User: This site mixes acidic side chains with exposed methionine, tryptophan and tyrosine on a mostly helical surface. How can a nanobody cover the greasy parts while accommodating the charges? The target is a carrier domain-containing protein from Alphaproteobacteria.

Target sequence: MPIIAASEDTMRATAISDWMVNYISSVIDMPKDSFPVNERFDNYGLDSVEITIMCGMMEEQYEIEVSPSEVFDNPSVAALSSHIAQRISERSATI

Starting nanobody: QLQLVESGGGLVQAGGSLRLSCTASGSTAAMGWFRQGPGKEREFVASIYIYSGSIYYVDSVKGRFTISRDNAKNTLYLQMNSLKSEDTAVYYCAALRLRRSNARLHWGKGTRVTVSS

This is the structural model for those sequences.
């Protein structure tokens, strides 16, 4: 793994991915080790209802708003976590 | 406000071992160790991501350093073995929270490690 560890944005994306893997693993009984972060959510049975619940939990716990269009455009753990991390970084800059 | 308190630094001969500790005052999404050697920029050493337990190391410490966490004590450890003079640095505990209003890295004050030849 390349060392980008000084980057706050990289750590943020990884932490969001880590949360999603833990959540999804608990919902559909998948192992966390070697979790398929690049696979589409629907490929391993995470349906739109479960995705909506996951997004609601992120918003409630972390104040991170995730719209259905964002999930549609970023339909994997890797894509969505990177998108959210970048969005948070950009939103901090506009305040 | 999240507080991070490091301990365990000191003077050690090359080839020796030290164990660093860092206690966090609240919940975190990730914790890690960074270090800053004399005349150098702060660099990443190791991290652990709390929910899945994923662990990462900089290449120069792989096989010599082990990061771990005691969830009950909210304490991060760094076991440093086979220490070299180039490991001499101030070691900083770092932690990340995932709240949008407070989603930045938090830093401890650091603990000094000196490796003598």
């Amino acid at each position: 793994m390349p060392i980008i560890a000084a980057s706050e944005d990289t750590m943020r994306a990884t932490a969001i991915s880590d949360w999603m893997v833990n959540y999804i693993s608990s919902v559909i009984d998948m192992p966390k080790d070697s979790f398929p972060v690049n696979e589409r959510f629907d490929n391993y049975g995470l349906d739109s209802v479960e995705i909506t619940i996951m997004c609601g939990m992120m918003e409630e716990q972390y104040e991170i708003e995730v719209s259905p269009s964002e999930v549609f455009d970023n339909p994997s753990v890797a894509a969505l976590s990177s998108h959210i991390a970048q969005r948070i970084s950009e939103r901090s800059a506009t305040i | 406000q999240l507080q991070l308190v490091e301990s365990g630094g000191g003077l050690v001969q090359a080839g020796g071992s030290l164990r660093l500790s860092c206690t966090a005052s609240g919940s975190t999404a990730a914790m890690g160790w960074f270090r800053q050697g004399p005349g150098k920029e702060r660099e990443f050493v190791a991290s652990i991501y709390i929910y899945s337990g994923s662990i990462y190391y900089v290449d120069s410490v792989k096989g010599r350093f082990t990061i771990s966490r005691d969830n009950a004590k909210n304490t991060l450890y760094l076991q440093m073995n086979s220490l070299k003079s180039e490991d001499t640095a101030v070691y900083y505990c770092a932690a990340l929270r995932l709240r949008r209003s407070n989603a930045r890295l938090h830093w401890g004050k650091g603990t000094r490690v000196t490796v003598s030849s």

Model: We can compare each nanobody mutant with the working design, the best one so far. All structures and binding effects here are computed, and none is measured. Numbering runs sequentially along each chain, without an antibody scheme.

User: What do p.Tyr51Trp, p.Leu98Val and p.Arg99Val do together?

Model: They are predicted to leave binding about the same, so the starting design stays. Trp51 keeps tyrosine's packing against target Asp18, Trp19 and Asn22. The short valines give up Leu98's packing and Arg99's salt bridge to target Glu63, while binder Arg104 gains a bridge to target Glu8, which may compensate.

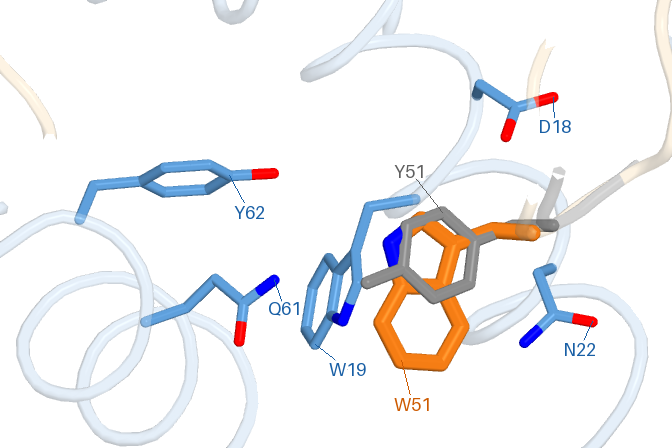
The p.Tyr51Trp mutation near target Asp18, Trp19 and Asn22, with the old side chain gray, the new one orange and target residues blue. Here and below, any dashes link polar atoms that lie close in one sampled model; the text goes by what most predictions agree on, which may be fewer bonds.

User: How about p.Ser52Thr, p.Arg100His and p.Arg104His?

Model: This mutant is predicted to strengthen binding greatly and becomes the working design. Thr52 keeps serine's hydrogen bonds to target Asp18 and, with its extra methyl, also packs against Asp18 and Val21. His100 moves from target Glu63 to Arg91 and Ser92, His104 remains peripheral, and binder Tyr56 meets target Thr14. Added packing with preserved hydrogen bonds plausibly helps, though no mutation is isolated.

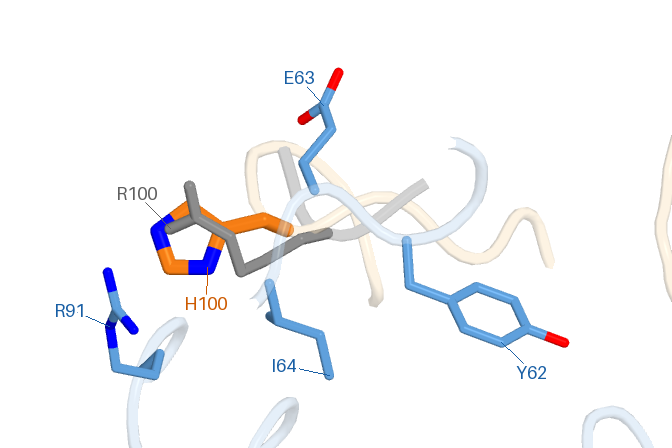
The p.Arg100His mutation near target Glu63 and Arg91.

User: What happens with p.Tyr51Thr, p.Thr52Tyr and p.Ser54Asn?

Model: They are predicted to weaken binding sharply and are dropped. No reliable pose emerges, so the new contacts are unknown. Binder Ser54 only grazes target Asp18, but Tyr51 and Thr52 both grip it, and exchanging their large and small side chains may spoil that fit.

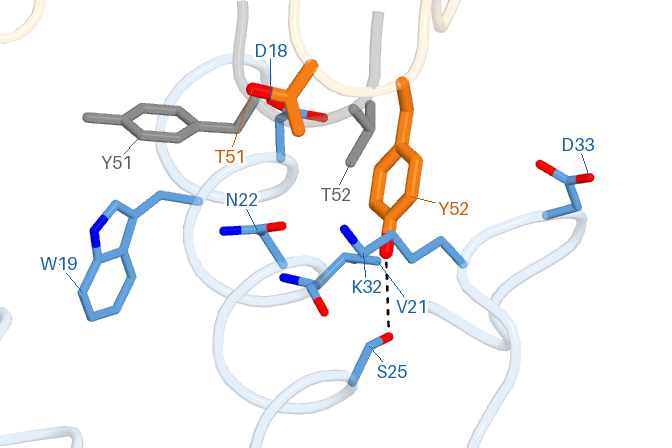
The p.Thr52Tyr and p.Tyr51Thr mutations beside target Asp18, Trp19 and Val21.

User: And p.His100Glu with p.His104Arg?

Model: Predicted binding hardly changes, so both histidines stay. Glu100 loses histidine's contacts with target Arg91 and Ser92, but binder Ser101 picks up target Arg91 and Glu63, perhaps offsetting the loss. Either residue at 104 merely brushes target Glu8 and Arg12.

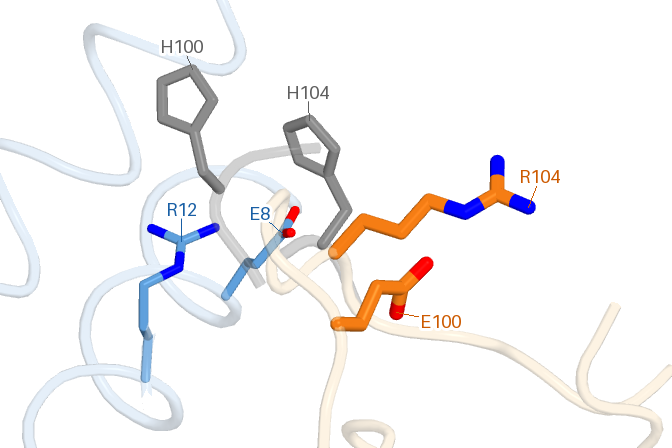
The p.His100Glu and p.His104Arg mutations with target Glu8 and Arg12, the old binder overlaid on the new pose.

User: What about p.Tyr51Leu, p.Leu98Thr and p.Leu105His?

Model: This set is predicted to weaken binding greatly and is discarded. The mutant cannot be placed with confidence. In the working design, Leu98 lies against target Arg12, Ala15, Ile16 and Tyr62, and Leu105 against target Glu8 and Met11. More polar replacements may pack poorly there, compounding the loss of Tyr51's ring.

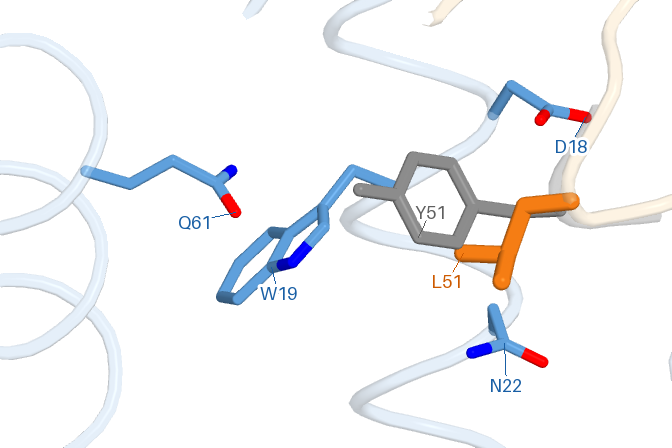
The p.Tyr51Leu mutation, overlaid on the earlier pose, near target Asp18, Trp19 and Asn22.

User: How do p.His100Arg and p.Ala103Gly fare?

Model: The pair is predicted to strengthen binding and is carried forward. In a shifted pose, Arg100 forms a salt bridge with target Glu63, and the backbones of binder Leu98, Arg100 and Ser101 hydrogen-bond to target Gln61, although Leu96 and Leu98 lose packing. Gly103 retains the backbone bond to target Arg12. Glycine's flexibility may help the loop settle, but its effect cannot be separated from arginine's.

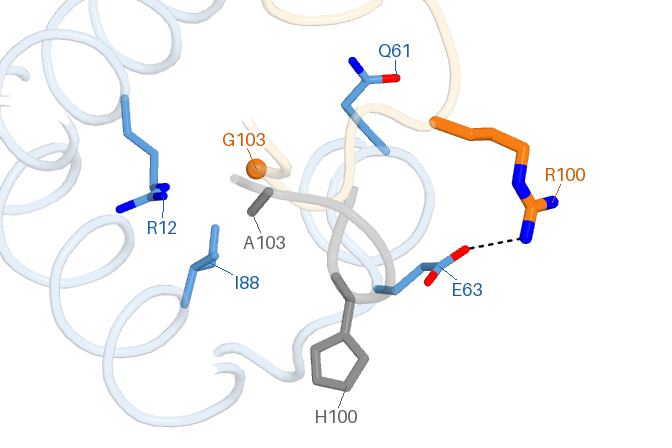
The p.His100Arg and p.Ala103Gly mutations with target Arg12, Gln61 and Glu63, the old binder overlaid on the new pose.

User: What follows from p.Tyr49Asn and p.Arg100Ser?

Model: Binding is predicted to weaken greatly, so neither is kept. There is no dependable pose. Asparagine probably cannot match Tyr49's broad coverage of target Met11, Thr14, Ala15 and Asp18, and serine lacks the charge for Arg100's salt bridge.

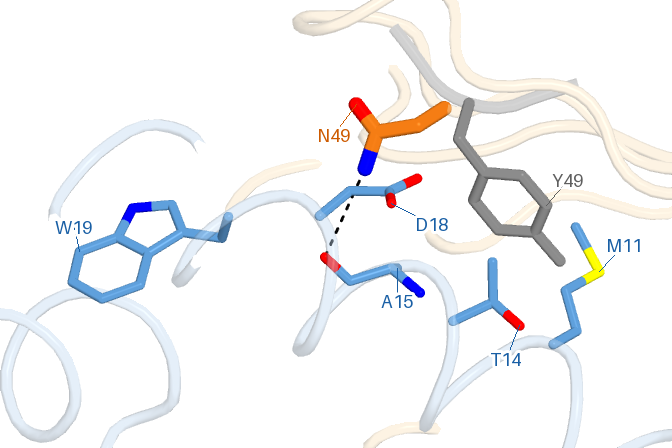
The p.Tyr49Asn mutation near target Met11, Thr14, Ala15 and Asp18.

User: And p.Ala30Leu, p.Leu98Thr and p.Arg100Tyr?

Model: These are also predicted to weaken binding severely and are set aside. With the pose unresolved, the cause is uncertain. Binder Ala30 sits at the fringe of target Met11 and Ala15, where leucine might crowd, and the other mutations may disturb the loop's backbone bonds to target Gln61.

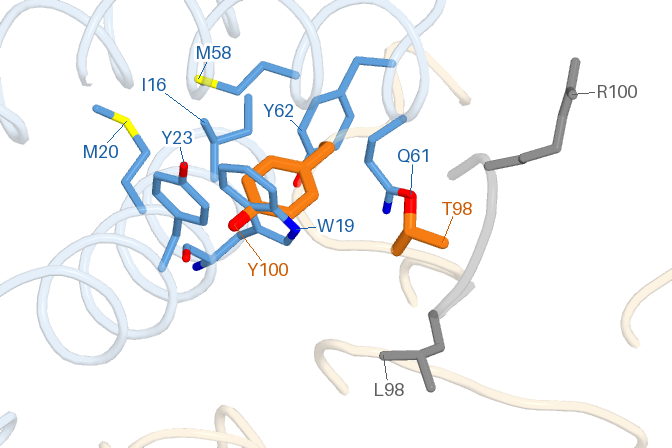
The p.Arg100Tyr and p.Leu98Thr mutations, overlaid on the earlier pose, near target Trp19, Gln61 and Tyr62.

User: What do p.Arg99Leu and p.Arg100Leu do?

Model: They are predicted to leave binding roughly level, and the arginines stay. Position 99 still skims target Gln61, while Leu100 loses the bond to it and the bridge to target Glu63. The pose shifts, letting binder Tyr51 bond to Gln61 and Thr52 pack against target Asn22. That salt bridge therefore seems replaceable.

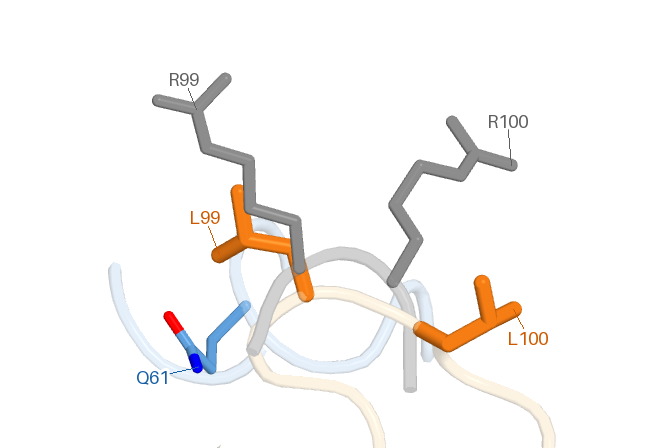
The p.Arg100Leu and p.Arg99Leu mutations with target Gln61, the old binder overlaid on the new pose.

User: How about p.Thr52His with p.Gly103Ser?

Model: This mutant is predicted to weaken binding greatly and is not adopted. His52 reaches target Lys32 but loses threonine's side-chain hydrogen bond to target Asp18. Ser103 keeps the backbone bond to target Arg12, yet the pose shifts and binder Arg100 loses its bonds to target Gln61 and Glu63. The missing hydroxyl at 52 or a stiffer loop at 103 could be responsible.

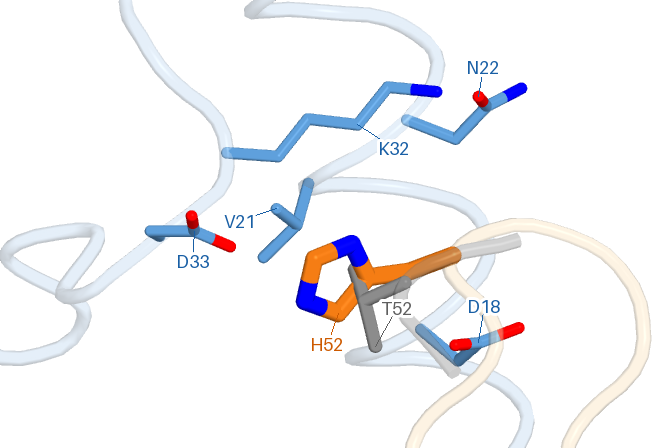
The p.Thr52His mutation beside target Asp18, Val21 and Lys32.

User: What of p.Thr52Asn, p.Tyr56His and p.Asn102Ile?

Model: Together they are predicted to weaken binding sharply, so the working design stands. No trustworthy pose results. The mutations may disrupt several patches at once: Thr52's hold on target Asp18 and Val21, Tyr56's on target Thr14, and Asn102's on target Glu63 and Arg91.

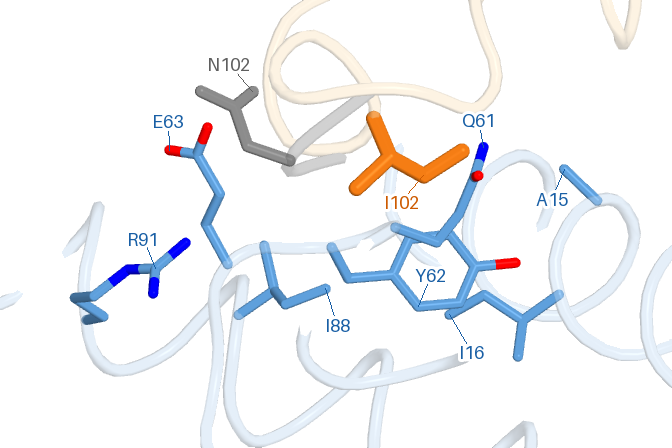
The p.Asn102Ile mutation near target Tyr62, Glu63 and Arg91.

User: And p.Tyr51Asp with p.Arg100Asn?

Model: The pair is predicted to weaken binding and is dropped. Asp51 still touches target Asp18, Trp19 and Asn22, but places a negative charge beside Asp18, which probably repels it. In the shifted pose, Asn100 offers target Glu63 a hydrogen bond in place of a salt bridge.

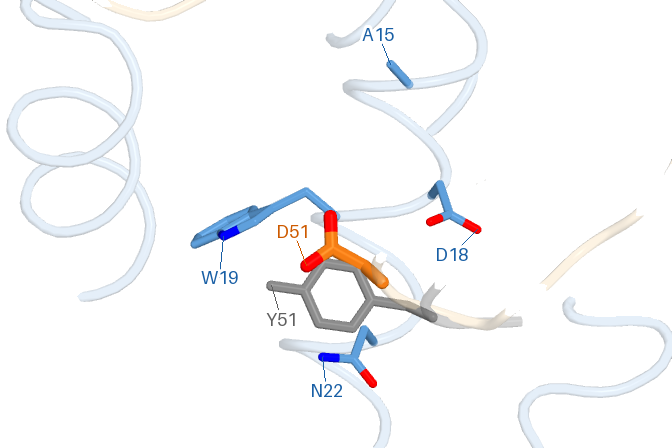
The p.Tyr51Asp mutation beside target Asp18, Trp19 and Asn22.

User: What happens with p.Tyr51Gly, p.Leu96Met and p.Arg99Ser?

Model: They are predicted to weaken binding greatly, and none is retained. Gly51 keeps the backbone bond to target Asp18 but has no side chain to pack, and Ser99 loses a marginal contact as the pose moves. Met96 gains packing against target Glu8, Met11 and Arg12, apparently too little to make up for the ring.

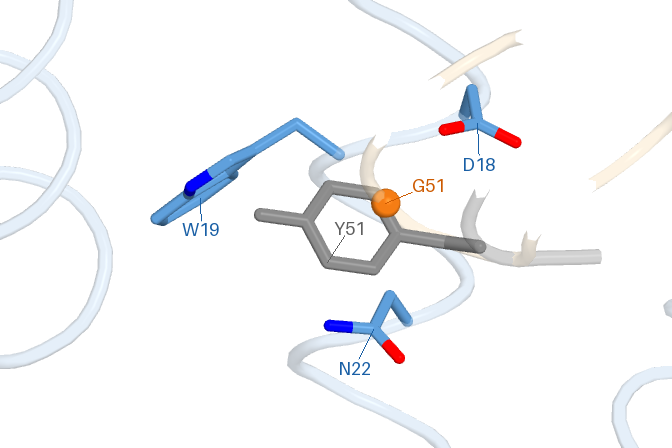
The p.Tyr51Gly mutation with target Asp18, Trp19 and Asn22.

User: How do p.Ala29His, p.Tyr51Val and p.Ala94Val compare?

Model: Binding is predicted to weaken severely, leaving the working design in place. The mutant has no convincing pose. Both binder alanines make only glancing contact, so enlarging them has unclear effects, while valine likely covers less of target Trp19 and Asn22 than Tyr51 does.

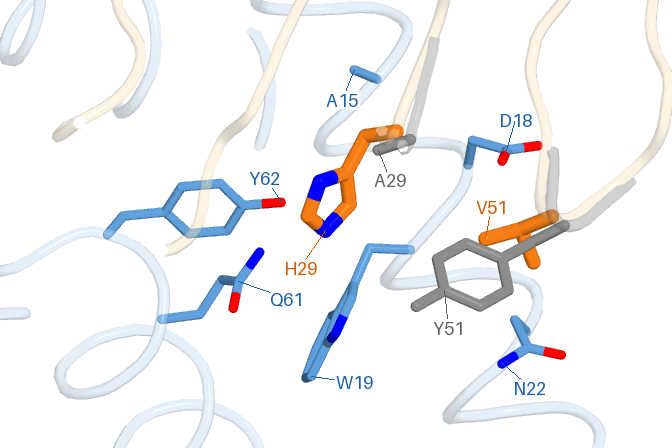
The p.Tyr51Val and p.Ala29His mutations, overlaid on the earlier pose, near target Asp18, Trp19 and Asn22.

User: What about p.Gly32Lys, p.Gly53Ala and p.Asn102Arg?

Model: This mutant is predicted to weaken binding greatly and is discarded. Its placement is uncertain. Binder Gly32 and Gly53 just reach target Met11 and Asp18, respectively, and may have little room for side chains. Arg102 could also put positive charge near target Arg91, to which Asn102's backbone bonds.

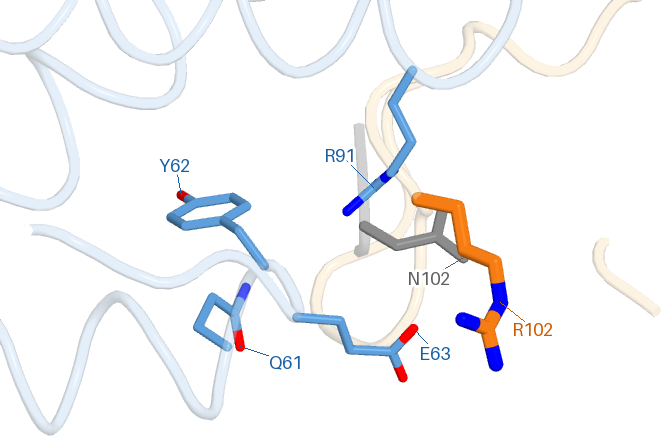
The p.Asn102Arg mutation, overlaid on the earlier pose, near target Glu63 and Arg91.

User: And p.Gly32Asp, p.Tyr51Phe and p.Tyr56Leu?

Model: These are predicted to weaken binding sharply and are not kept. Phe51 preserves tyrosine's contacts, but Leu56 loses target Thr14, and binder Asp32 presses against target Met11. Burying a carboxylate beside methionine is plausibly costly, so the fault need not lie with phenylalanine.

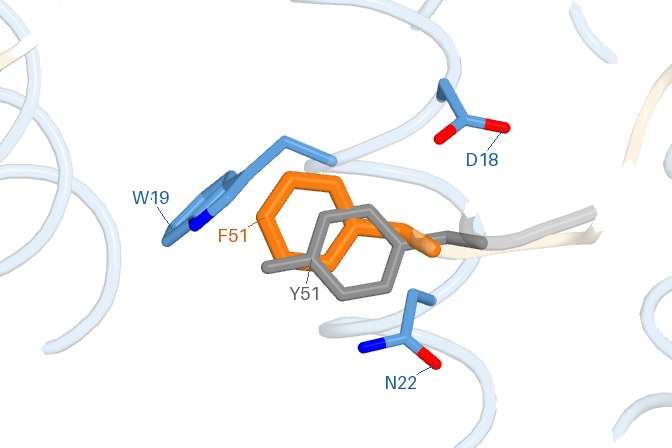
The p.Tyr51Phe mutation beside target Asp18, Trp19 and Asn22.

User: What do p.Ala30Val and p.Tyr49Gln do?

Model: They are predicted to weaken binding greatly, so both are dropped. Gln49 hydrogen-bonds to target Thr14 but gives up tyrosine's packing against target Met11 and Ala15. Binder Val30 now covers those residues, which suggests that piecemeal contacts substitute poorly for a broad aromatic face.

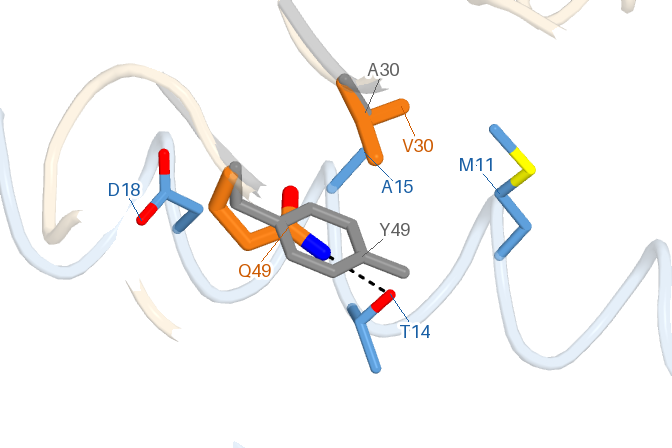
The p.Tyr49Gln and p.Ala30Val mutations near target Met11, Thr14 and Ala15.

User: How about p.Ala29Asp with p.His104Arg?

Model: This mutant is predicted to strengthen binding and becomes the working design. Arg104 packs against target Glu8, where histidine has no stable contact. Position 29 trades a faint contact with target Asp18 for faint ones with Ala15, Gln61 and Tyr62. As the pose shifts, the binder loses backbone bonds to target Gln61, but Tyr51 bonds to it and Thr52 meets target Asn22. Charge attraction at 104 may help, though the same mutation brings no predicted gain earlier alongside p.His100Glu.

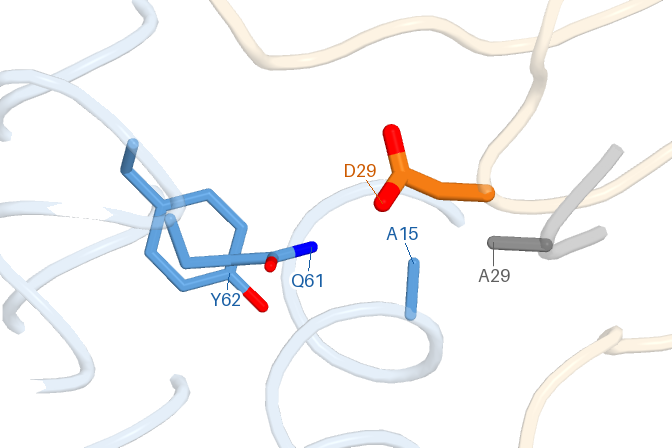
The p.Ala29Asp mutation near target Ala15, Gln61 and Tyr62.

User: Which design ranks best overall?

Model: It is this working design: QLQLVESGGGLVQAGGSLRLSCTASGSTDAMGWFRQGPGKEREFVASIYIYTGSIYYVDSVKGRFTISRDNAKNTLYLQMNSLKSEDTAVYYCAALRLRRSNGRLHWGKGTRVTVSS

It differs from the start by p.Ala29Asp, p.Ser52Thr and p.Ala103Gly, with positions 100 and 104 back at arginine. Together these mutations are predicted to strengthen binding greatly, and the interface is modelled with confidence.

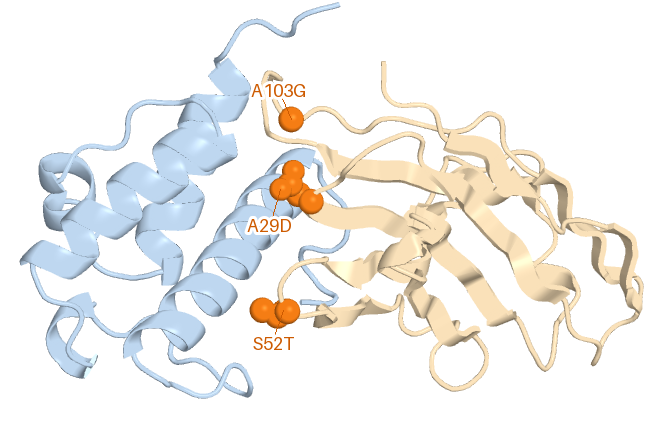
The whole final complex, with the target pale blue, the binder pale orange and side chains that differ from the start as orange spheres.

User: So what does this target want from a binder?

Model: The predictions favor broad rings against the target helix carrying Met11 through Asn22: binder Tyr49 over target Met11, Thr14, Ala15 and Asp18, Tyr51 over target Asp18, Trp19 and Asn22, and Tyr56 at target Thr14. Beside them, they favor threonine at 52, which both hydrogen-bonds to target Asp18 and packs against Val21.

In the binder's long loop, the favored design uses leucines at 96, 98 and 105 to cover target Met11, Arg12, Ile16 and Tyr62, and a flexible Gly103 whose backbone bonds to Arg12. Arginines at 99 and 100 face target Glu63, and another at 104 faces target Glu8. Positions 98 to 100 look more negotiable, since some mutants replace them with little predicted change.

The predictions disfavor mutants that remove the rings at 49, 51 or 56, lose the small hydroxyl side chain at 52, enlarge binder Gly32, or press an acid against target Asp18 or Met11. Because every mutant combines mutations, each of these preferences remains an inference.